Researcher: The target is a putative transcriptional regulator from Corynebacterium.

Target sequence: MATTTVTTVTTGPSRAQSSAGESSVLLREALGMALRTFRADQSMTLRELAEIARVSPGYISELERGRKEVSSELLAAICHALGVSVSDVLFDAAARVAMPSIQDELAATTPAAAE

Starting binder: SPLLKKYKKWLKYSVSTLLSIYNSFLEAKANGNPELIKAIKKEFKSIMKKYKKEFKKFRKAFRKANGGDDDDDDDDDDDDDDDDDDDDDDDDDD

Here is the predicted structure of the unmutated complex.
């Protein structure tokens, strides 16, 4: 069921998923980094964004640090407050997840095994 | 803003490049070409180090645009460096 079968296959000895891929970036971390980037571009403080999105500034801070998940509805409200599209934020987040995920897959693949 | 436009353009280009390299990697795996796999892994590591530096550069630029609210250099003391020397994986040199 783990769709990362290609990634885990390279470590065949431990058929357990190699969840030691700590170079991977969690989606909540990637979303937080993306939101921070767009908030900084608007020169908007945490308090200003929190006020518009009707949450506490601490909650926004935790979102940006990747320590809290964000609901679809809250994400839309935050993007609206920032004047950016949800798709811009999602593209940024997807890139941040994909880059280390590919790196982890490459690191798990051993070319020397054939020799 | 000009910084955001530059960042979004750079990000699009970077993702396109990485996908091209990743597709080459998938082909090399499917064909069982270990020398090509090794070369692609090395190229990918080099490119990711470059992109990591560019991400840091953009993050610092966005912090300055937001009033320089910190010199938070956590990313500077990232464990940084995978060692390239286990490329052969035959044993860590000895």
């Amino acid at each position: 069921m783990a769709t990362t079968t290609v990634t885990t296959v390279t470590t065949g000895p431990s058929r357990a998923q190699s969840s030691a891929g700590e170079s991977s970036v969690l989606l909540r971390e990637a979303l937080g980094m993306a939101l921070r980037t767009f908030r900084a571009d608007q020169s908007m403080t945490l308090r200003e964004l929190a006020e518009i999105a009707r949450v506490s500034p601490g909650y926004i801070s935790e979102l940006e640090r990747g320590r809290k998940e964000v609901s679809s509805e809250l994400l839309a409200a935050i993007c609206h407050a920032l004047g950016v599209s949800v798709s811009d934020v999602l593209f940024d987040a997807a890139a941040r997840v994909a880059m280390p995920s590919i790196q982890d897959e490459l690191a798990a693949t051993t070319p020397a095994a054939a020799e | 803003s000009p910084l955001l436009k530059k960042y979004k353009k750079w990000l699009k280009y970077s993702v396109s490049t990485l996908l091209s390299i990743y597709n080459s990697f998938l082909e090399a795996k499917a064909n069982g070409n270990p020398e090509l796999i090794k070369a692609i892994k090395k190229e990918f590591k080099s490119i990711m180090k470059k992109y990591k530096k560019e991400f840091k550069k953009f993050r610092k630029a966005f912090r300055k645009a937001n009033g320089g609210d910190d010199d938070d250099d956590d990313d500077d003391d990232d464990d940084d460096d995978d060692d390239d020397d286990d490329d052969d994986d035959d044993d860590d040199d000895d």

Modeller: Every structure and binding effect here comes from computational models of the complex, not from measurement.

Researcher: What does F25->S/F62->Q/D88->Y do to the binder? F25, in its first helix, rests on target E105, L106 and T109. F62, in its second, lies against target T37 and D41. The binder's own D88 is a loop residue without steady contacts.

Modeller: The predicted effect is negative, so the starting design remains the baseline. The mutant has no reliable placement on the target. Losing aromatic rings at both ends of the interface is a plausible cause, though the substitutions cannot be separated.

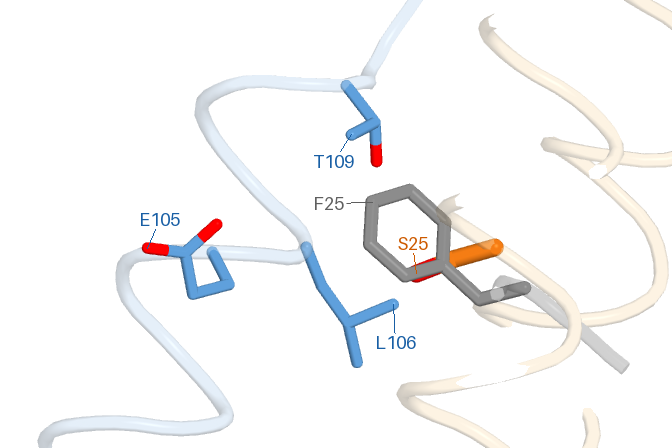
F25->S beside target E105, L106 and T109, with the old side chain gray, the new one orange and target residues blue. In every panel, a dashed line is a polar contact in that particular model; the text follows the consensus of the predictions, so the two can differ.

Researcher: And S1->R/F25->T/K38->Q? Besides F25, this changes the binder's first residue, which grazes target D41, and K38 in the second helix, which brushes target P111.

Modeller: That is predicted to be damaging, with no dependable pose. Threonine probably covers less of target L106 than phenylalanine does, but the other substitutions may contribute.

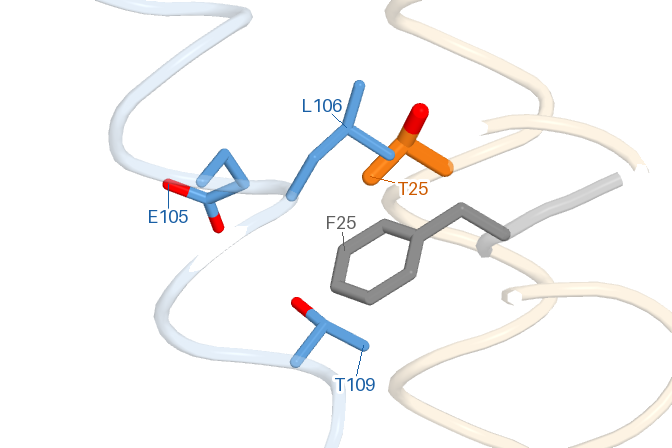
F25->T with target E105, L106 and T109.

Researcher: What about L11->T alone? This first-helix leucine sits against target F91 and D92.

Modeller: The predicted effect is negative, and the binder's position becomes uncertain. Threonine is shorter, more polar and less suited to helices, so it likely makes a poorer partner for the target's F91 ring.

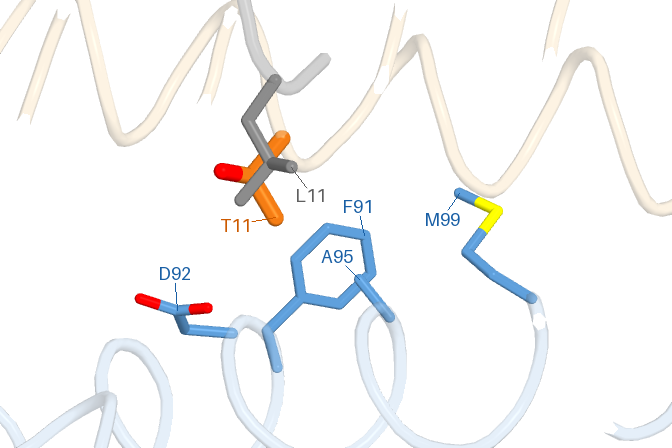
L11->T among target F91, D92, A95 and M99.

Researcher: How does L18->F/D69->A/D71->A/D75->E fare? L18, in the first helix, touches target M99. The aspartates lie in the binder's acidic tail and have no stable partners.

Modeller: It is predicted to be advantageous and becomes the baseline. F18 keeps the contact with target M99, which binder V15 now also reaches. In the tail, D70 forms a salt bridge with target R39 and D73 meets target R36. Binder F55 leaves target M99, and binder F25 leaves target E105. Aromatic rings pair well with methionine, but the tail changes could matter too.

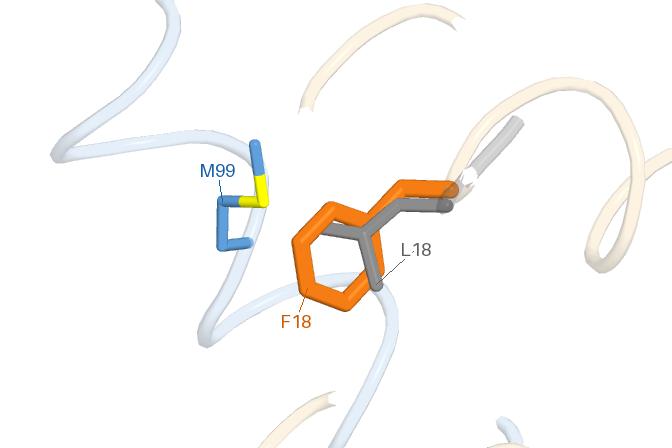
L18->F next to target M99.

Researcher: In that baseline, F55 in the second helix leans on target R96. What happens with F55->R?

Modeller: The predicted effect is positive, and R55 is carried forward. It still lies against target R96, despite their like charges, and adds a salt bridge to target D92, while binder D73 loses target R36. The bridge may offset the repulsion, although it is missing from later models.

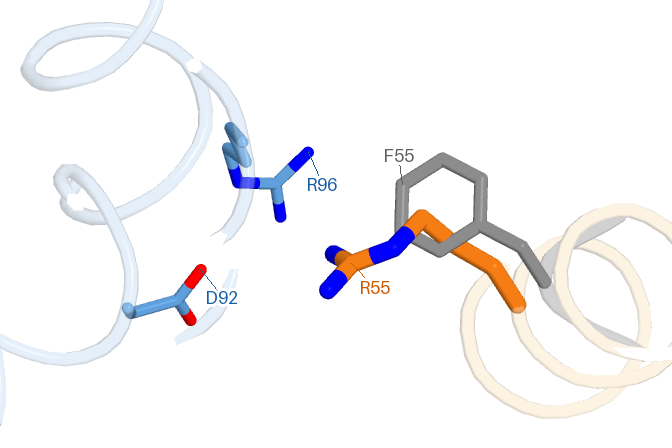
F55->R with target D92 and R96.

Researcher: Suppose F62->M replaces the ring that covers target T37 and D41.

Modeller: That is predicted to be severely damaging, and no trustworthy pose emerges. Methionine is hydrophobic too, which suggests that this spot needs the flat, rigid shape of phenylalanine as well.

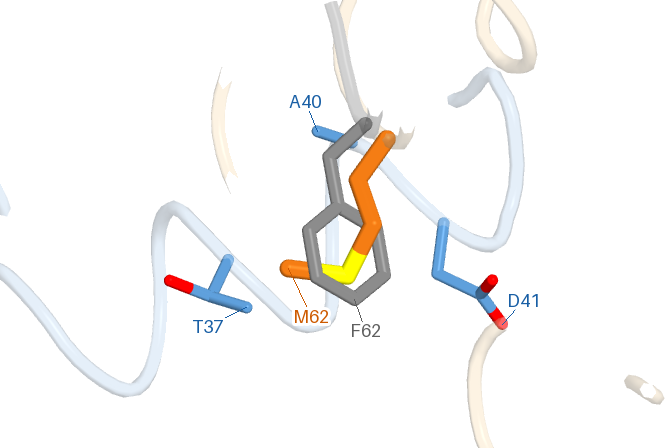
F62->M, laid onto the baseline pose, with target T37, A40 and D41.

Researcher: And F62->Y, at the same site against target T37 and D41?

Modeller: The predicted effect is strongly negative, again without a settled pose. Tyrosine only adds a hydroxyl, so there may be no room for it, or no partner to compensate for burying it. A ring alone seems insufficient.

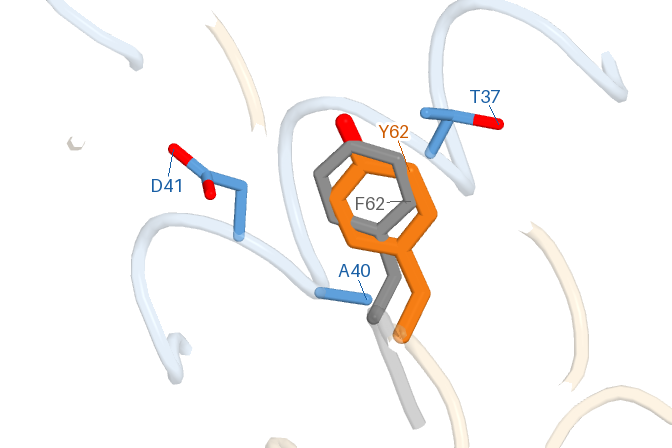
F62->Y near target T37, A40 and D41.

Researcher: What comes of S14->T? The serine, in the first helix, only skims target M99.

Modeller: This substitution is predicted to be advantageous and joins the baseline. T14 also just skims target M99, so the contacts do not explain the gain. Its extra methyl might fill a little space beside the methionine.

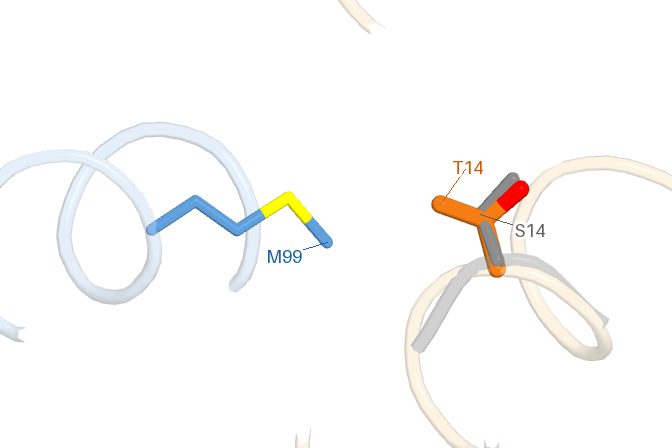
S14->T beside target M99.

Researcher: Consider P34->K/I37->V/R55->G, all in the second helix. P34 touches target P111 and A112, I37 touches target P111, and R55 lies along target R96.

Modeller: The mutant is predicted to be highly damaging and cannot be placed with confidence. Glycine removes a side chain and tends to loosen helices, while the other substitutions may disturb the packing around target P111. Any of these could be responsible.

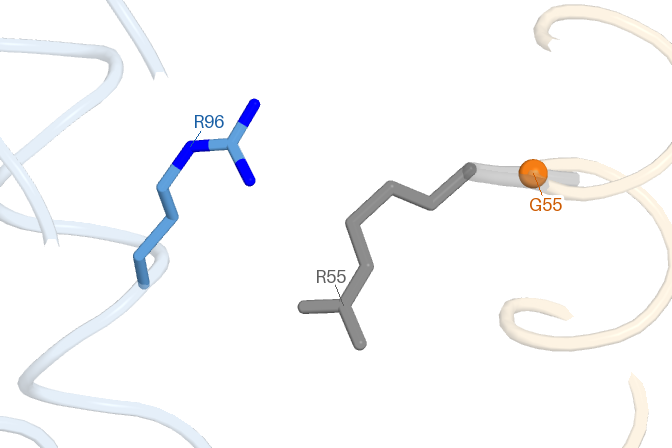
R55->G, overlaid on the baseline pose, with target R96.

Researcher: How about I37->V/K41->Q/F62->L/N66->S, along the same helix? I37 meets target P111, and K41 rests on target L106 while hydrogen-bonding to the backbone of target L106 and T109. F62 covers target T37 and D41, and N66 touches target A40 and S43.

Modeller: The predicted effect is strongly negative. V37 and S66 keep their partners. Q41 retains the hydrogen bonds but stops packing against target L106, and L62 loses target T37. Thinner packing at both ends is a likely reason, and it fits the other results at position 62.

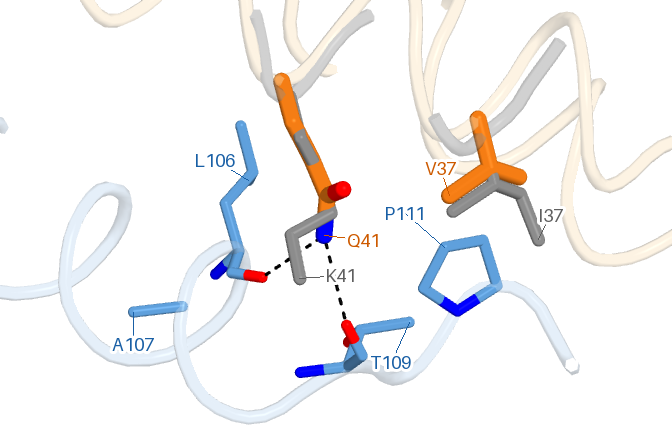
K41->Q and I37->V with target L106, A107, T109 and P111.

Researcher: Near the start of the first helix, L4 nestles against target F38 and D41. What does L4->Y do?

Modeller: It is predicted to be very damaging, leaving the binding pose unresolved. A longer, rigid side chain with a polar tip may not fit where leucine does.

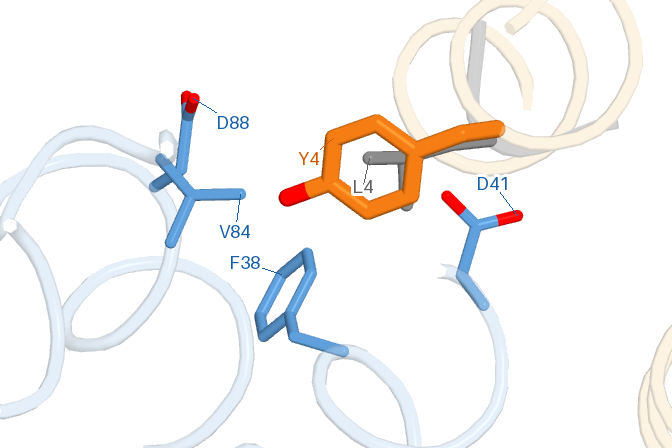
L4->Y, superimposed on the baseline pose, with target F38, D41, V84 and D88.

Researcher: And K12->R? That first-helix lysine lies against target F91.

Modeller: The predicted effect is negative. R12 keeps both the positive charge and the contact with target F91, so the contacts offer no clear explanation.

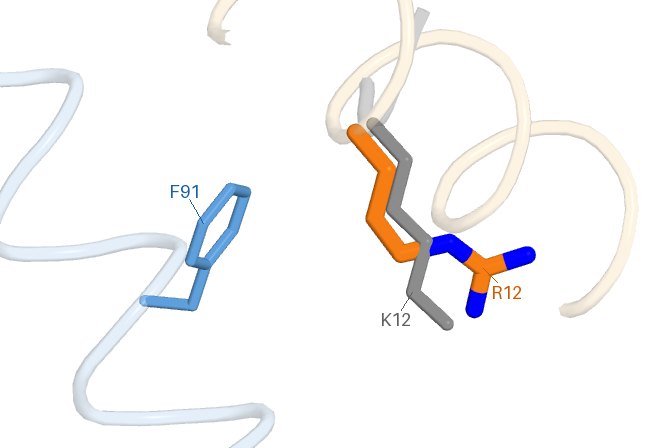
K12->R beside target F91.

Researcher: What if it comes as K12->R/Y22->R/P34->A? Y22, in the first helix, touches target I102, E105 and L106 and hydrogen-bonds to E105. P34 meets target P111 and A112.

Modeller: Together they are predicted to be severely damaging. R12 stays on target F91. R22 keeps target I102 and forms a salt bridge with E105, but gives up L106, while A34 loses target A112. Binder K38 also leaves target P111, and binder K41 and A65 lose hydrogen bonds to target L106 and S43, respectively. The salt bridge apparently cannot repay these combined losses.

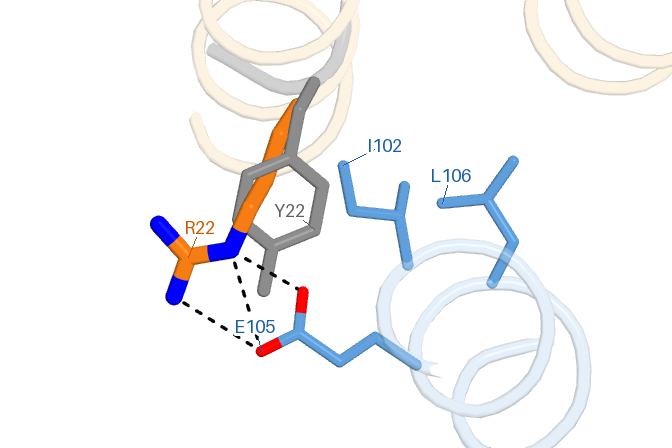
Y22->R with target I102, E105 and L106.

Researcher: R59, in the second helix, has no consistent contact with the target. What is the effect of R59->L?

Modeller: The predicted effect is strongly negative. L59 grazes target T37 and A40, and binder F62 picks up target A40. Meanwhile binder N66 loses A40, and binder A65 loses its backbone hydrogen bond to target S43. The helix end may be seated differently, though these small shifts hardly account for so large a drop.

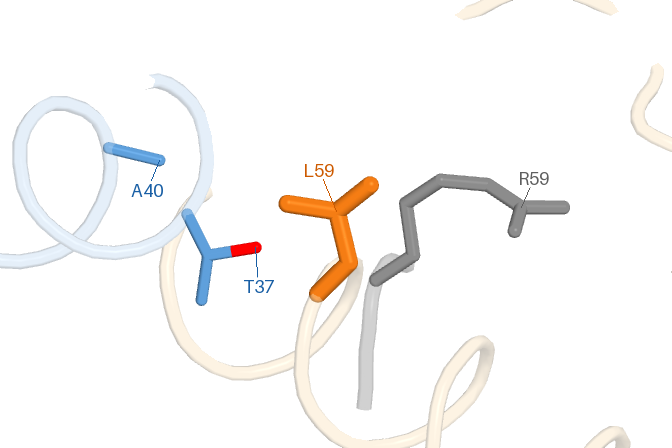
R59->L near target T37 and A40.

Researcher: What about L11->T/F25->I/K38->N/F44->Q? L11 touches target F91 and D92, F25 covers target E105, L106 and T109, and K38 meets target P111. F44, in the second helix, rests on target I102, Q103 and L106.

Modeller: This is predicted to be highly damaging, with no credible pose. L11->T is already unfavorable alone, and removing both rings around target L106 probably weakens a hydrophobic cluster as well.

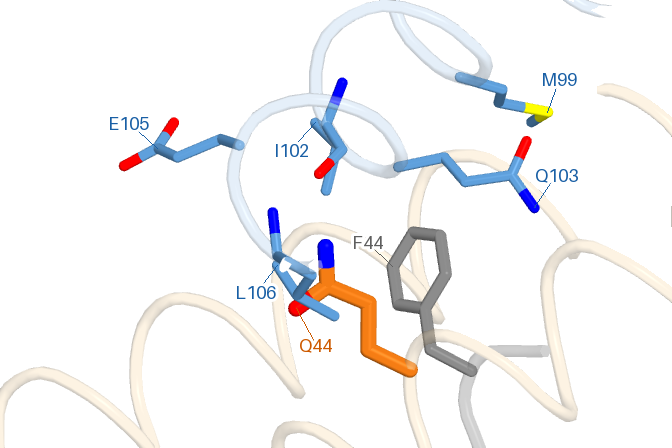
F44->Q, laid onto the baseline pose, with target M99, I102, Q103, E105 and L106.

Researcher: And K8->H/Y51->V/F62->H? K8, in the first helix, forms a salt bridge with target D88. In the second, Y51 touches target M99, and F62 covers target T37 and D41.

Modeller: The predicted effect is strongly negative, and the placement is unreliable. Histidine is mostly uncharged, making it a poor partner for target D88, and valine has less reach than tyrosine. Still, losing F62 might be enough by itself.

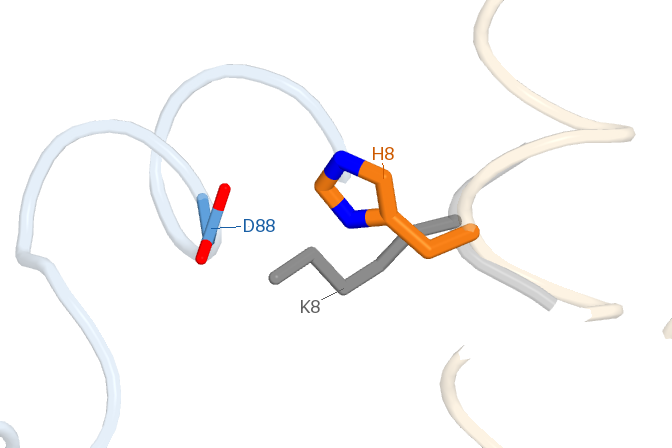
K8->H, overlaid on the baseline pose, with target D88.

Researcher: How does K8->R/A65->K/N66->A do? K8 pairs with target D88. At the end of the second helix, A65 makes a backbone hydrogen bond to target S43, and N66 touches target A40 and S43.

Modeller: It is predicted to be advantageous and becomes the baseline. R8 preserves the salt bridge. K65 keeps the bond to target S43 and also lies against target D41, forming a salt bridge with its side chain and a hydrogen bond to its backbone. A66 retains only target A40, and binder A69 reaches target T45. The new charge pair is an attractive explanation, but no mutant isolates it.

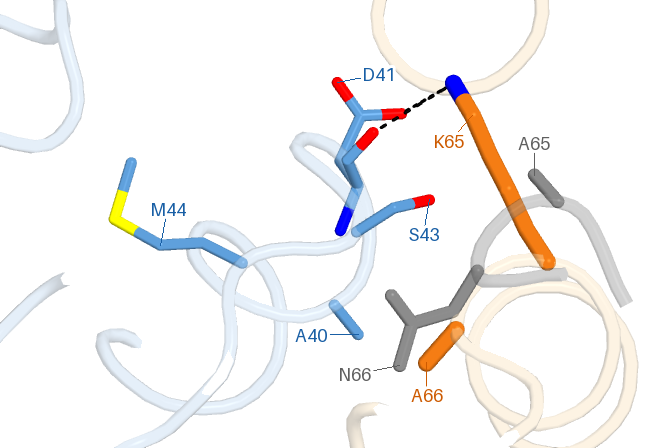
A65->K and N66->A with target A40, D41, S43 and M44.

Researcher: What happens with L11->T/Y22->R/D79->A? L11 now touches target F91, D92 and A95. Y22 lies on target I102, E105 and L106, with its hydrogen bond to E105. Tail residue D79 has no lasting contact.

Modeller: The predicted effect is negative, so the baseline stands. The pose shifts, and T11 keeps only target F91. R22 forms a salt bridge with target E105 and keeps I102 but loses L106, while A79 remains free. Binder V15 and F18 gain target A95 and I102, respectively, but binder P34, I37 and K38 all leave target P111. Weaker packing at positions 11 and 22 may let the binder slide.

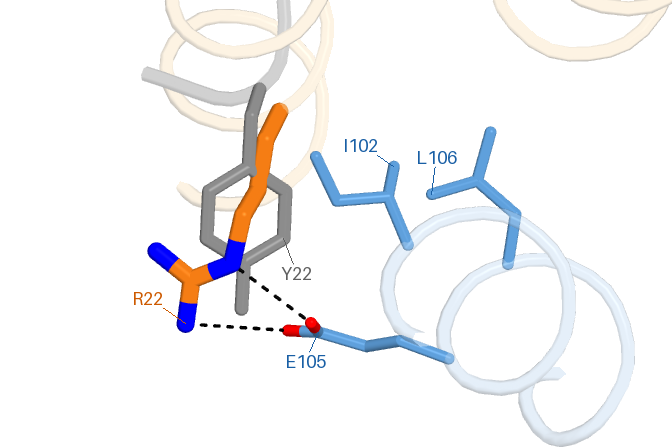
Y22->R beside target I102, E105 and L106.

Researcher: Which design is best overall?

Modeller: The one carrying K8->R/S14->T/L18->F/F55->R/A65->K/N66->A/D69->A/D71->A/D75->E. Its predicted binding is far better than the starting design's, and its interface is modelled with confidence.

Final binder: SPLLKKYRKWLKYTVSTFLSIYNSFLEAKANGNPELIKAIKKEFKSIMKKYKKERKKFRKAFRKKAGGADADDDEDDDDDDDDDDDDDDDDDDD

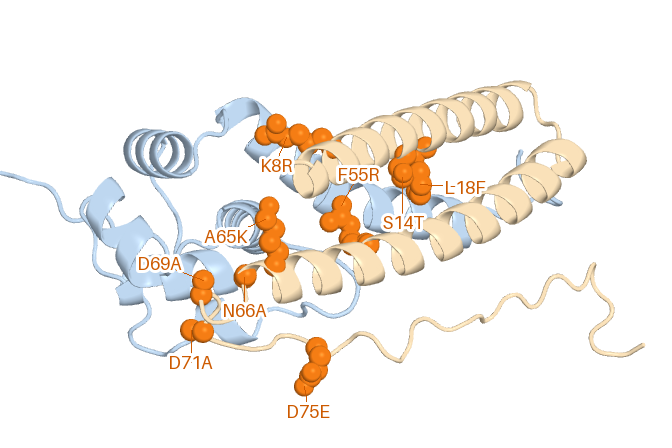
The final complex, with the target pale blue, the binder pale orange and side chains that differ from the start as orange spheres.

Researcher: What does this target want from a binder?

Modeller: The predictions favor two helices presenting well-fitted hydrophobic side chains. Single substitutions make the clearest case for binder L4 against target F38, L11 against target F91, and F62 against target T37 and D41. They also prefer threonine at binder position 14, lysine at 12 and arginine at 55 and 59, for less obvious reasons.

Combined mutants suggest keeping binder F18 and Y51 around target M99, and the aromatic Y22, F25 and F44 around target I102 and L106. They also support binder K41 bonding to the target backbone, with binder P34 and I37 against target P111. Positive side chains at binder positions 8 and 65 suit target D88 and D41, while binder D70 complements target R36 and R39.

The predictions argue against shrinking the hydrophobic anchors or making them polar, putting tyrosine at position 4, and trading the packing of Y22 for a salt bridge. Above all, they disfavor replacing F62, even with a close chemical relative.